The target is a DNA-binding transcriptional regulator of the MarR family, from Actinomycetes.

Here is its sequence: MTDEPAHRDDDGDDDRDHDAYSCARAWVALSTAHALVTDRLSAALTESCGLSMNDFEVLLRLNRVAPPGLRLGDLQPAVRLSQPSLSRMIARLAYRGLVRRERDPDDGRSVLISITEAGAAQLRRAAPVHADTLREVLLDRLTPAEHDSLAAVLDRVAGISPVGPPETRSDQI

And here is our starting minibinder: MTLDEELIERLSKYSGYSEEEISKVADKLFSDQVQLLFYFLARQAESGSDEEADRARRQIKSKLKNLIEKNKK

This is the structural model for those sequences.
Amino acid sequence: MTDEPAHRDDDGDDDRDHDAYSCARAWVALSTAHALVTDRLSAALTESCGLSMNDFEVLLRLNRVAPPGLRLGDLQPAVRLSQPSLSRMIARLAYRGLVRRERDPDDGRSVLISITEAGAAQLRRAAPVHADTLREVLLDRLTPAEHDSLAAVLDRVAGISPVGPPETRSDQI
Amino acid sequence: MTLDEELIERLSKYSGYSEEEISKVADKLFSDQVQLLFYFLARQAESGSDEEADRARRQIKSKLKNLIEKNKK
């Protein structure tokens, strides 16, 4: 028993929801572009450095922190993984010698995670790959004015104030 | 050399601020996202077109000036 072809909803109500269409198209474009860029970044990092995008983000976060490192819970916001998935990823990175896990001697339930010298070296190799890939997929497709407009629009969506020169506003009052 | 040390050296080169000034600001005010933005600007200053590189260098100097002045409070 074969299903009908795709369920199409053109019955009687087409073409009047221009604002709704424009909103949905913007979301699809944003979602599609993000997935494409993320896939390109992950592929480049894997090919050149054997790192996933999440591996890169964890190493980047740990590189900013002096020993003895961070707890697993402090890392979790950086990668949007469940705690069990993050724990397995940290175990893989530790097996590869890129991070170190140590029990907190003052709290036996806490594990502190820090980057190793090998992890820092891998991050240094990965960072230019990440930046160059992003430049290719972003700079090659957009003008500088479009980069600025895109950031401004997406900052509004994220609830972030623009980081521009606010001289006109600072003269108020 | 760590990624942070490498970045601070490059930012100093393109902004004219000392590595010590940049390091203090980086320790207090750089988030992960801010660090990636500065790293991207530094790469663009080195490998972009002449116009992209010039713009990136101006942005590095301007953004660091703002953060350095903010950190003095």

All the structures and binding effects we discuss come from computation rather than measurement.

We begin with R to H at position 43 of the binder, and predicted affinity for the target worsens. In the starting design, our baseline, this arginine on helix 3 lies against the target's P128 and A131 and forms a salt bridge with D132. The mutant has no reliable bound pose. Histidine is shorter and mostly uncharged, so it probably cannot replace that bridge. We keep R43.

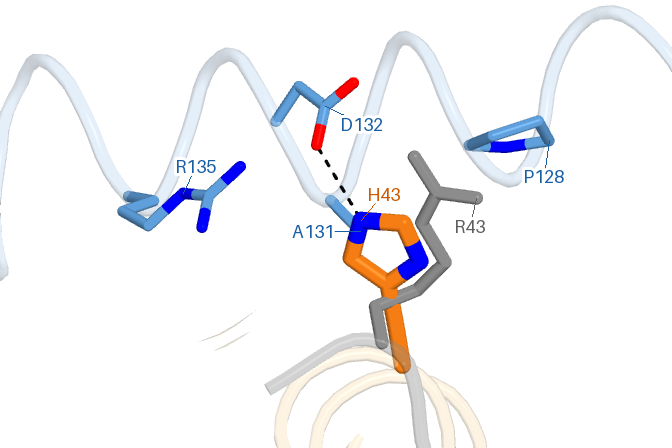
R to H at position 43, with the old side chain gray, the new one orange, and target residues P128, A131, D132 and R135 blue. The close-ups each come from a single predicted structure, whose polar contacts are dashed; the text counts only contacts that most of the models share.

R to P at position 55 likely gives a poorer binder than the baseline. The arginine reaches from helix 4 to pair with the target's D148, and with proline the binder cannot be placed with confidence. Proline removes the charge and also tends to break helices, and either could be responsible. The baseline stands.

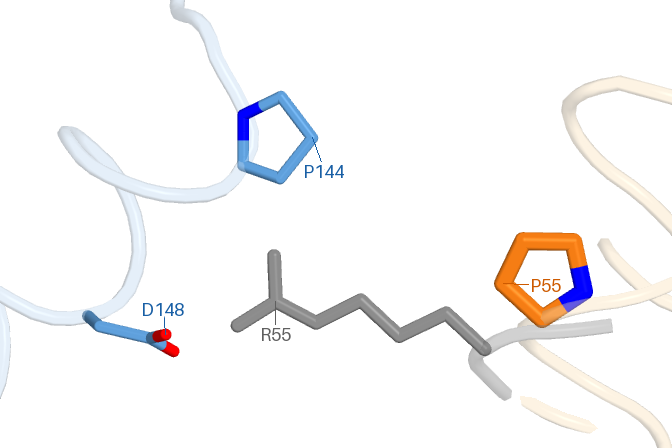
R to P at position 55, near target residues P144 and D148.

With Q to W at position 44, the binder is predicted to bind less readily. This glutamine on helix 3 only grazes the target's L139. A large ring might seem a good partner for leucine, but no convincing complex emerges, perhaps because tryptophan is awkward to fit here. Q44 stays.

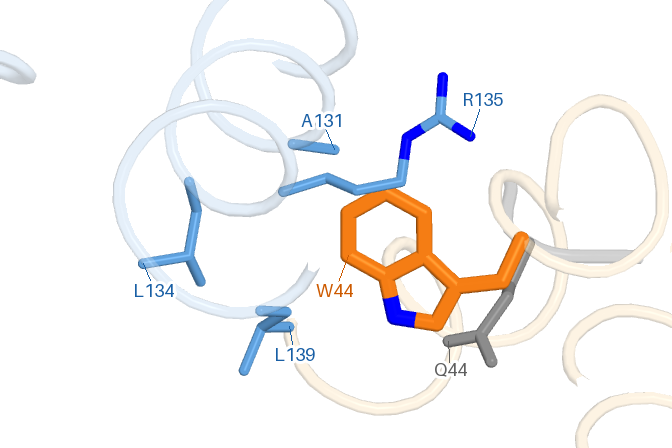
Q to W at position 44, with target residues A131, L134, R135 and L139.

Under A to K at position 53, computed affinity goes down. The alanine, on helix 4, has no lasting contact with the target, yet lysine leaves the binding pose uncertain. The contacts do not explain this result, and we keep the alanine.

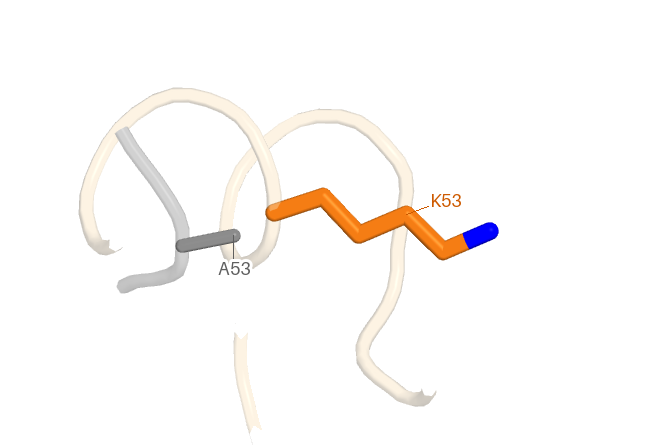
A to K at position 53, with no target residue near enough to draw.

Against the target, M to R at position 1, L to D at position 3 and F to W at position 30 together make for a worse predicted binder. In the baseline, the loop residues M1 and F30 make backbone hydrogen bonds to the target's R124 and R64, respectively, while L3 on helix 1 rests on the target's L123 and A127. The mutant finds no dependable pose. Placing aspartate on that nonpolar patch is a plausible cost, but we cannot separate the three mutations, and none is kept.

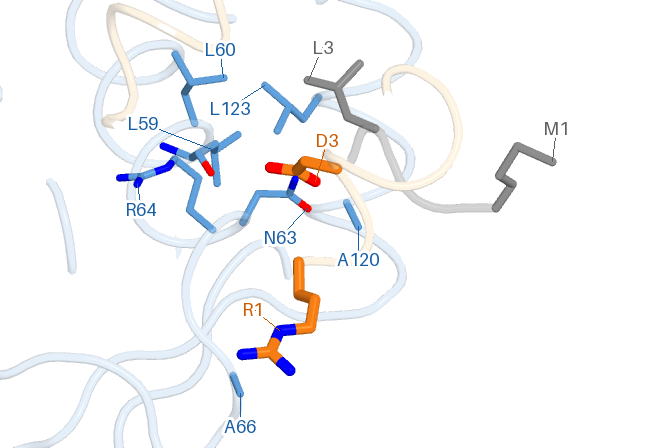
L to D at position 3 and M to R at position 1, laid onto the earlier design's pose, with target residues including N63, R64 and L123.

Next comes D to E at position 4, and predicted affinity worsens. The aspartate on helix 1 hydrogen-bonds to the target's N63, whereas the glutamate version has no clear placement. The charge is the same, so the extra length may be what matters. We stay with D4.

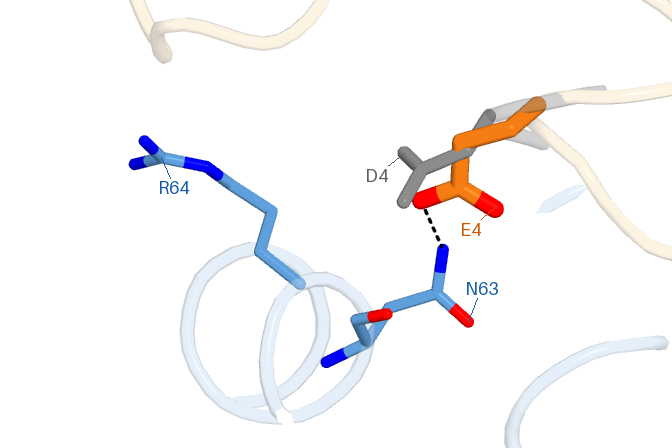
D to E at position 4, beside target residues N63 and R64.

L to F at position 36 likely leaves us with a poorer binder than the baseline. From helix 3, the leucine nestles against the target's F56 and L60. Phenylalanine is also hydrophobic, but it yields no trustworthy pose, which suggests that this patch is selective about size and shape. L36 remains.

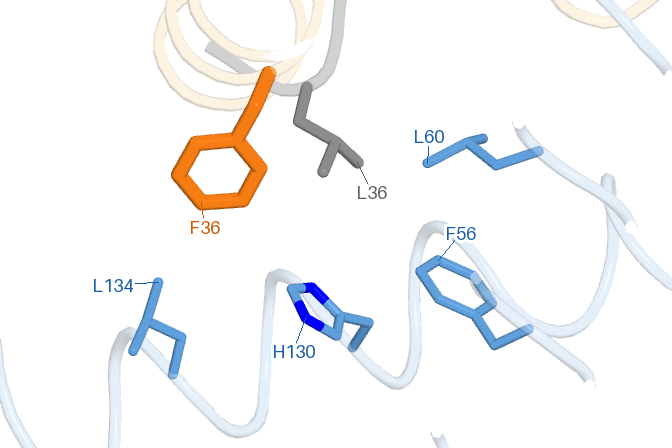
L to F at position 36, among target residues F56, L60, H130 and L134.

Now take T to W at position 2, F to E at position 30 and F to V at position 40: the binder is expected to bind less readily. In the baseline's loops, T2 brushes the target's N63 and R124, and F30 has its backbone bond to R64. On helix 3, F40 sits against the target's L134, R135 and L139. After the mutations, the pose is unresolved. Valine may be too small for that surface, though the other changes could matter too. We drop all three.

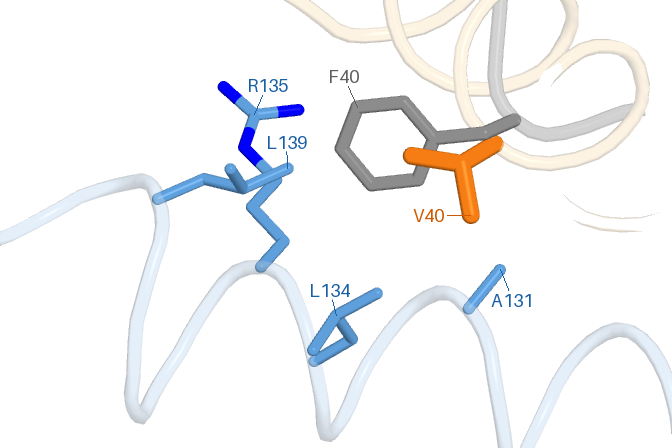
F to V at position 40, facing target residues A131, L134, R135 and L139.

Under Q to Y at position 35, predicted affinity goes up. The glutamine on helix 3 leans on the target's R64, while tyrosine reaches both R64 and L60. The binder shifts, and its D32 also comes to rest on L60. The ring probably helps by offering a broad face to the leucine and to the arginine's hydrocarbon stem. Y35 joins the baseline.

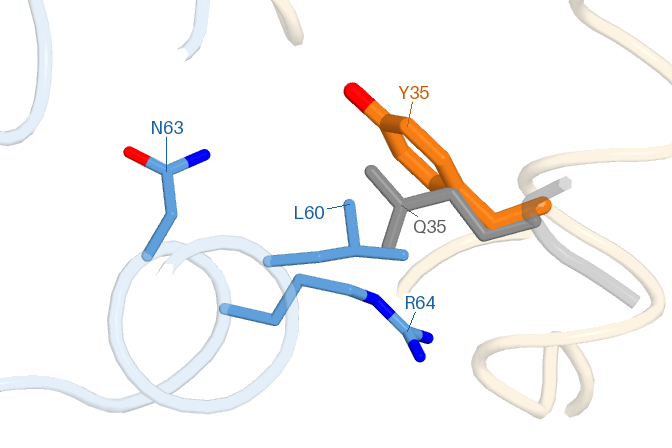
Q to Y at position 35, with target residues L60, N63 and R64.

Against the target, A to V at position 26 makes for a better binder in the prediction. Alanine, on helix 2, scarcely meets the target's R64, but with valine there is a backbone hydrogen bond to it. The binder's M1 also settles against the target's R124. Valine's side chain cannot hydrogen-bond, so it presumably acts by adjusting how the backbone sits. We carry V26 forward alongside Y35.

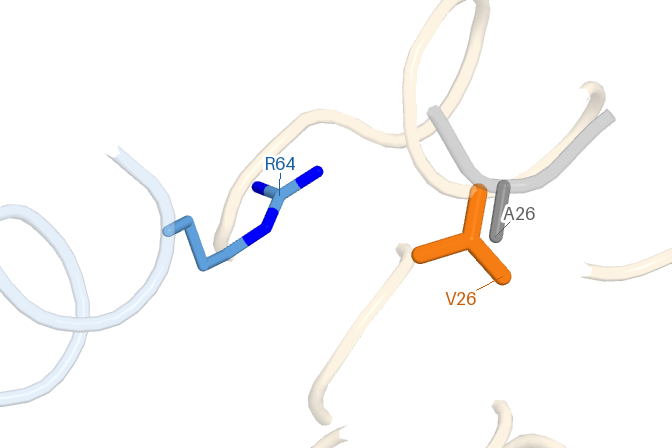
A to V at position 26, next to target residue R64.

This step combines V to L at position 26, Y to M at position 35 and L to I at position 36, and predicted affinity worsens sharply. These binder positions supply a backbone bond to the target's R64 and packing against F56, L60 and R64. With all three altered, no credible pose remains. The replacements are all hydrophobic, so shape may be the problem, though we cannot say where. The baseline is unchanged.

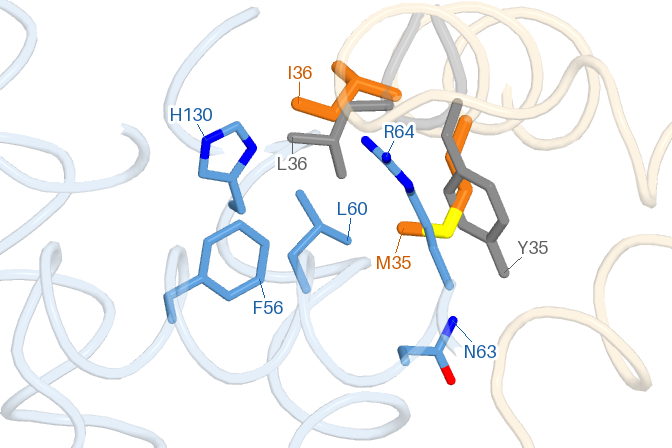
L to I at position 36 and Y to M at position 35, with target residues including F56, L60 and R64.

Q to W at position 44, now on the updated design, is likely a poorer binder than the baseline. Here the glutamine hydrogen-bonds to the target's R135. Tryptophan trades that for a bond to the backbone of A131 and contact with L134, R135 and L139. Meanwhile, the binder's F40 gives up R135 and L139 and picks up the target's H130, and the binder's E52 comes close to the similarly charged target residue D140. The bulky ring seems to gain its contacts at a neighbour's expense. We keep glutamine.

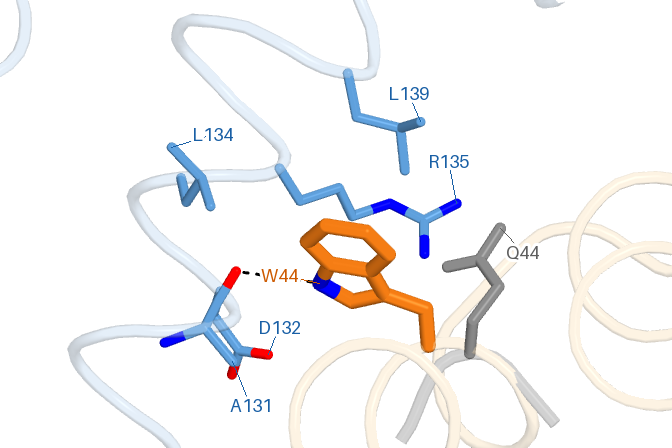
Q to W at position 44, with target residues A131, D132, L134, R135 and L139.

With Y to L at position 39, R to Y at position 43 and Q to F at position 44, the binder is predicted to bind far less readily. All three lie on helix 3. Y39 covers the target's A127, P128 and A131, whereas leucine merely skims L60. Y43 lies against the target's P128, A131 and D132, but its link to D132 is a hydrogen bond in place of a salt bridge. F44 exchanges the hydrogen bond to the target's R135 for packing on A131, R135 and L139.

The binder also moves, picking up the target's V163 while its own M1, L3 and D32 each lose some packing. The new contacts apparently fail to repay the losses, though no single mutation can be blamed. None goes forward.

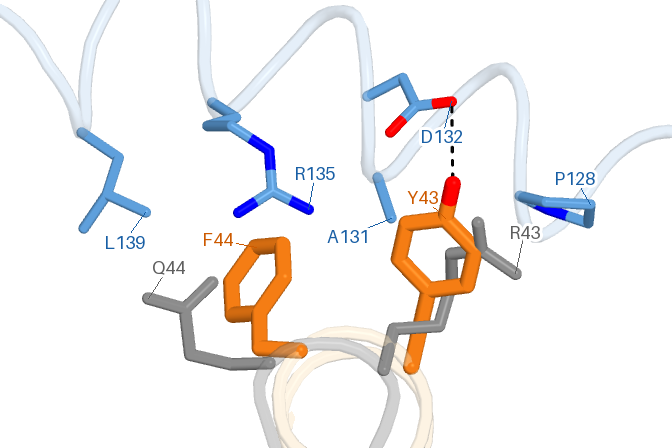
R to Y at position 43 and Q to F at position 44, with target residues P128, A131, D132, R135 and L139.

Under L to I at position 3, Y to Q at position 35 and F to M at position 40, computed affinity falls steeply. In the baseline, L3 meets the target's L123 and A127, Y35 meets L60 and R64, and F40 meets A131, L134, R135 and L139. The mutant cannot be positioned reliably. Undoing the earlier gain from tyrosine probably contributes, but three patches are disturbed at once. We return to the baseline.

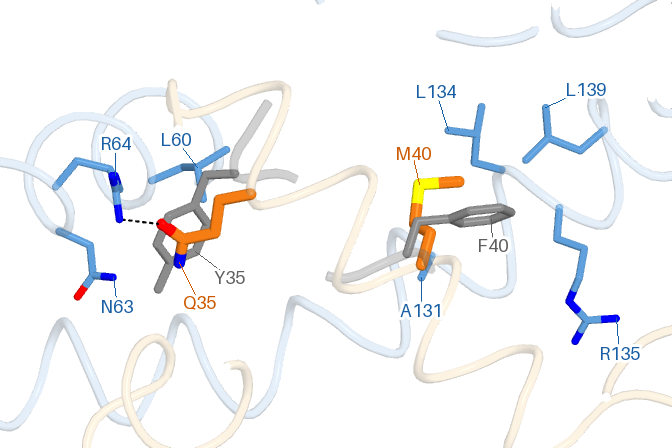
F to M at position 40 and Y to Q at position 35, with target residues including L60, R64, L134 and L139.

Against the target, D to E at position 27, S to K at position 47 and Q to R at position 59 make for a better predicted binder. Position 27 on helix 2 and position 47 on helix 3 have no persistent target contact before or after. Neither does Q59 on helix 4, but arginine there forms a salt bridge with the target's D148. The binder's Q44 also gains packing on the target's L139. The bridge is the most obvious explanation, although this step does not isolate it. All three mutations enter the baseline.

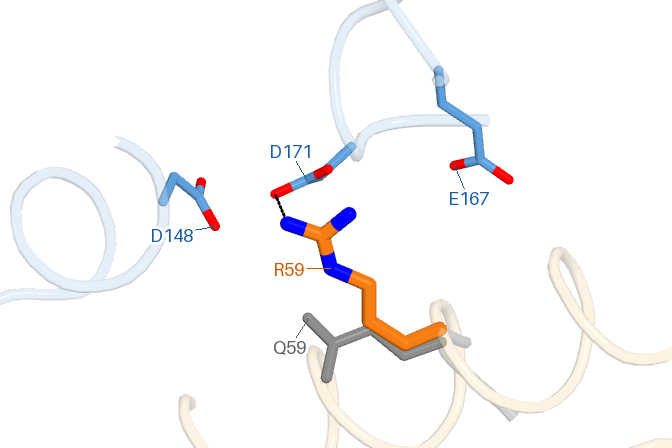
Q to R at position 59, with target residues D148, E167 and D171.

We turn to F to N at position 40, and predicted affinity worsens. Phenylalanine spans the target's A131, L134, R135 and L139, while asparagine reaches only A131. Nearby, the binder's Q44 loses its hold on R135 and L139, and its R43 loses packing on the target's D132. A small polar side chain probably leaves this largely nonpolar surface poorly covered. F40 stays.

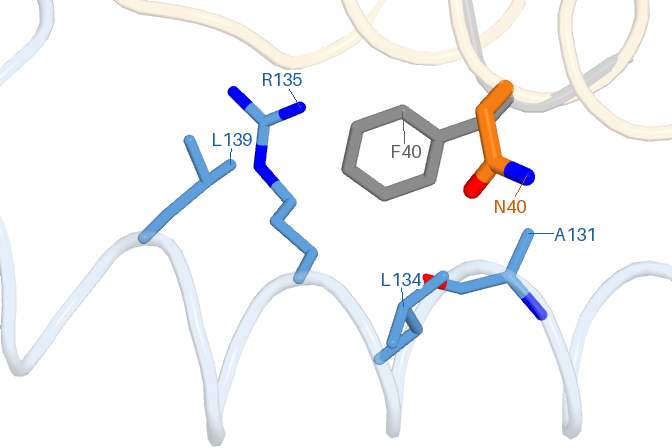
F to N at position 40, facing target residues A131, L134, R135 and L139.

Q to W at position 44, in this background, likely gives a poorer binder than the baseline. Tryptophan lies against the target's R135 and L139, but glutamine already reaches L139 and also hydrogen-bonds to R135. Losing that bond may matter here. Since tryptophan also fared worse before the bond existed, its bulk is a plausible common cause. We retain Q44.

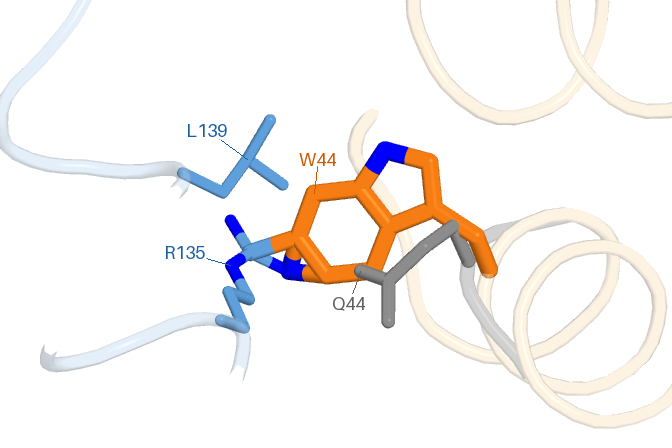
Q to W at position 44, beside target residues R135 and L139.

With Y to M at position 39, the binder is expected to bind less readily. The tyrosine lies across the target's A127, P128 and A131, while methionine makes only glancing contact with L60 and A127. Other binder residues rearrange: L3 trades the target's A127 for R124, R43 moves its packing from D132 to A131, and D32 loses L60. Leucine also missed the tyrosine's patch, which suggests that these small target side chains suit a broad, flat ring. We keep Y39.

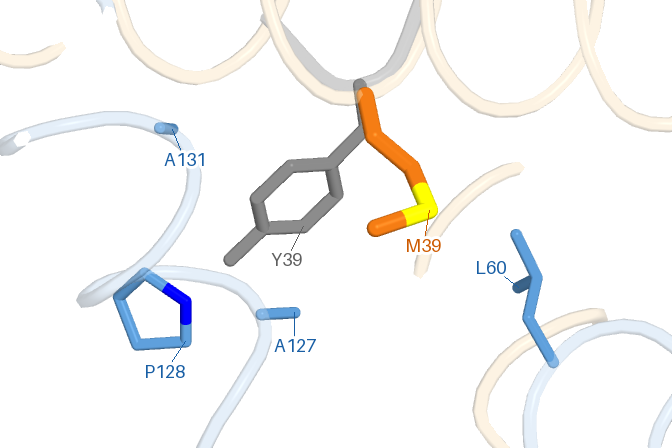
Y to M at position 39, with target residues L60, A127, P128 and A131.

The best design overall therefore carries A to V at position 26, D to E at position 27, Q to Y at position 35, S to K at position 47 and Q to R at position 59. It is predicted to bind far better than the start, with a confidently modelled interface.

Here is its sequence: MTLDEELIERLSKYSGYSEEEISKVVEKLFSDQVYLLFYFLARQAEKGSDEEADRARRRIKSKLKNLIEKNKK

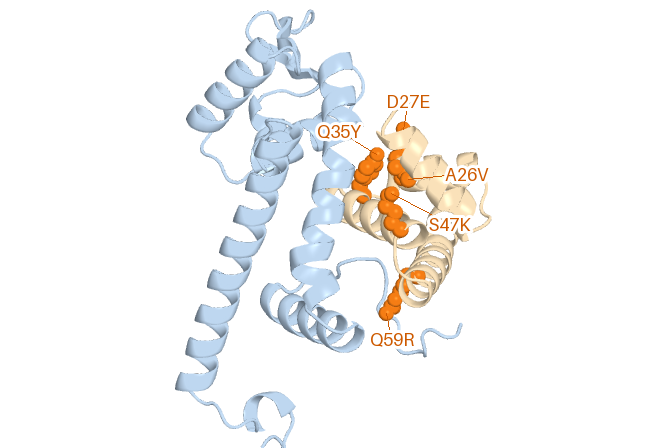
The whole final complex, with the target pale blue, the binder pale orange, and side chains that differ from the start as orange spheres.

So what does this target want? The predictions favor an interface built on the binder's helix 3. They favor tyrosine at 35 against the target's L60 and R64, leucine at 36 against F56 and L60, tyrosine at 39 across A127, P128 and A131, and phenylalanine at 40 against A131, L134, R135 and L139. The binder's L3 extends this nonpolar contact to the target's L123 and A127.

Around that core, they favor complementary polar partners: arginine at 43 for the target's D132, glutamine at 44 for R135, and an arginine on helix 4 for D148, a role that R59 fills in the final design. Acidic binder residues E6, D32 and E52 pair with target arginines, and valine at 26 goes with a backbone bond to the target's R64.

The predictions argue against tryptophan at 44, proline at 55, lysine at 53, a longer acid at 4, a larger side chain at 36, and giving up the rings at 39 or 40. They favor side chains whose shape and charge fit each patch while leaving the neighbouring contacts in place.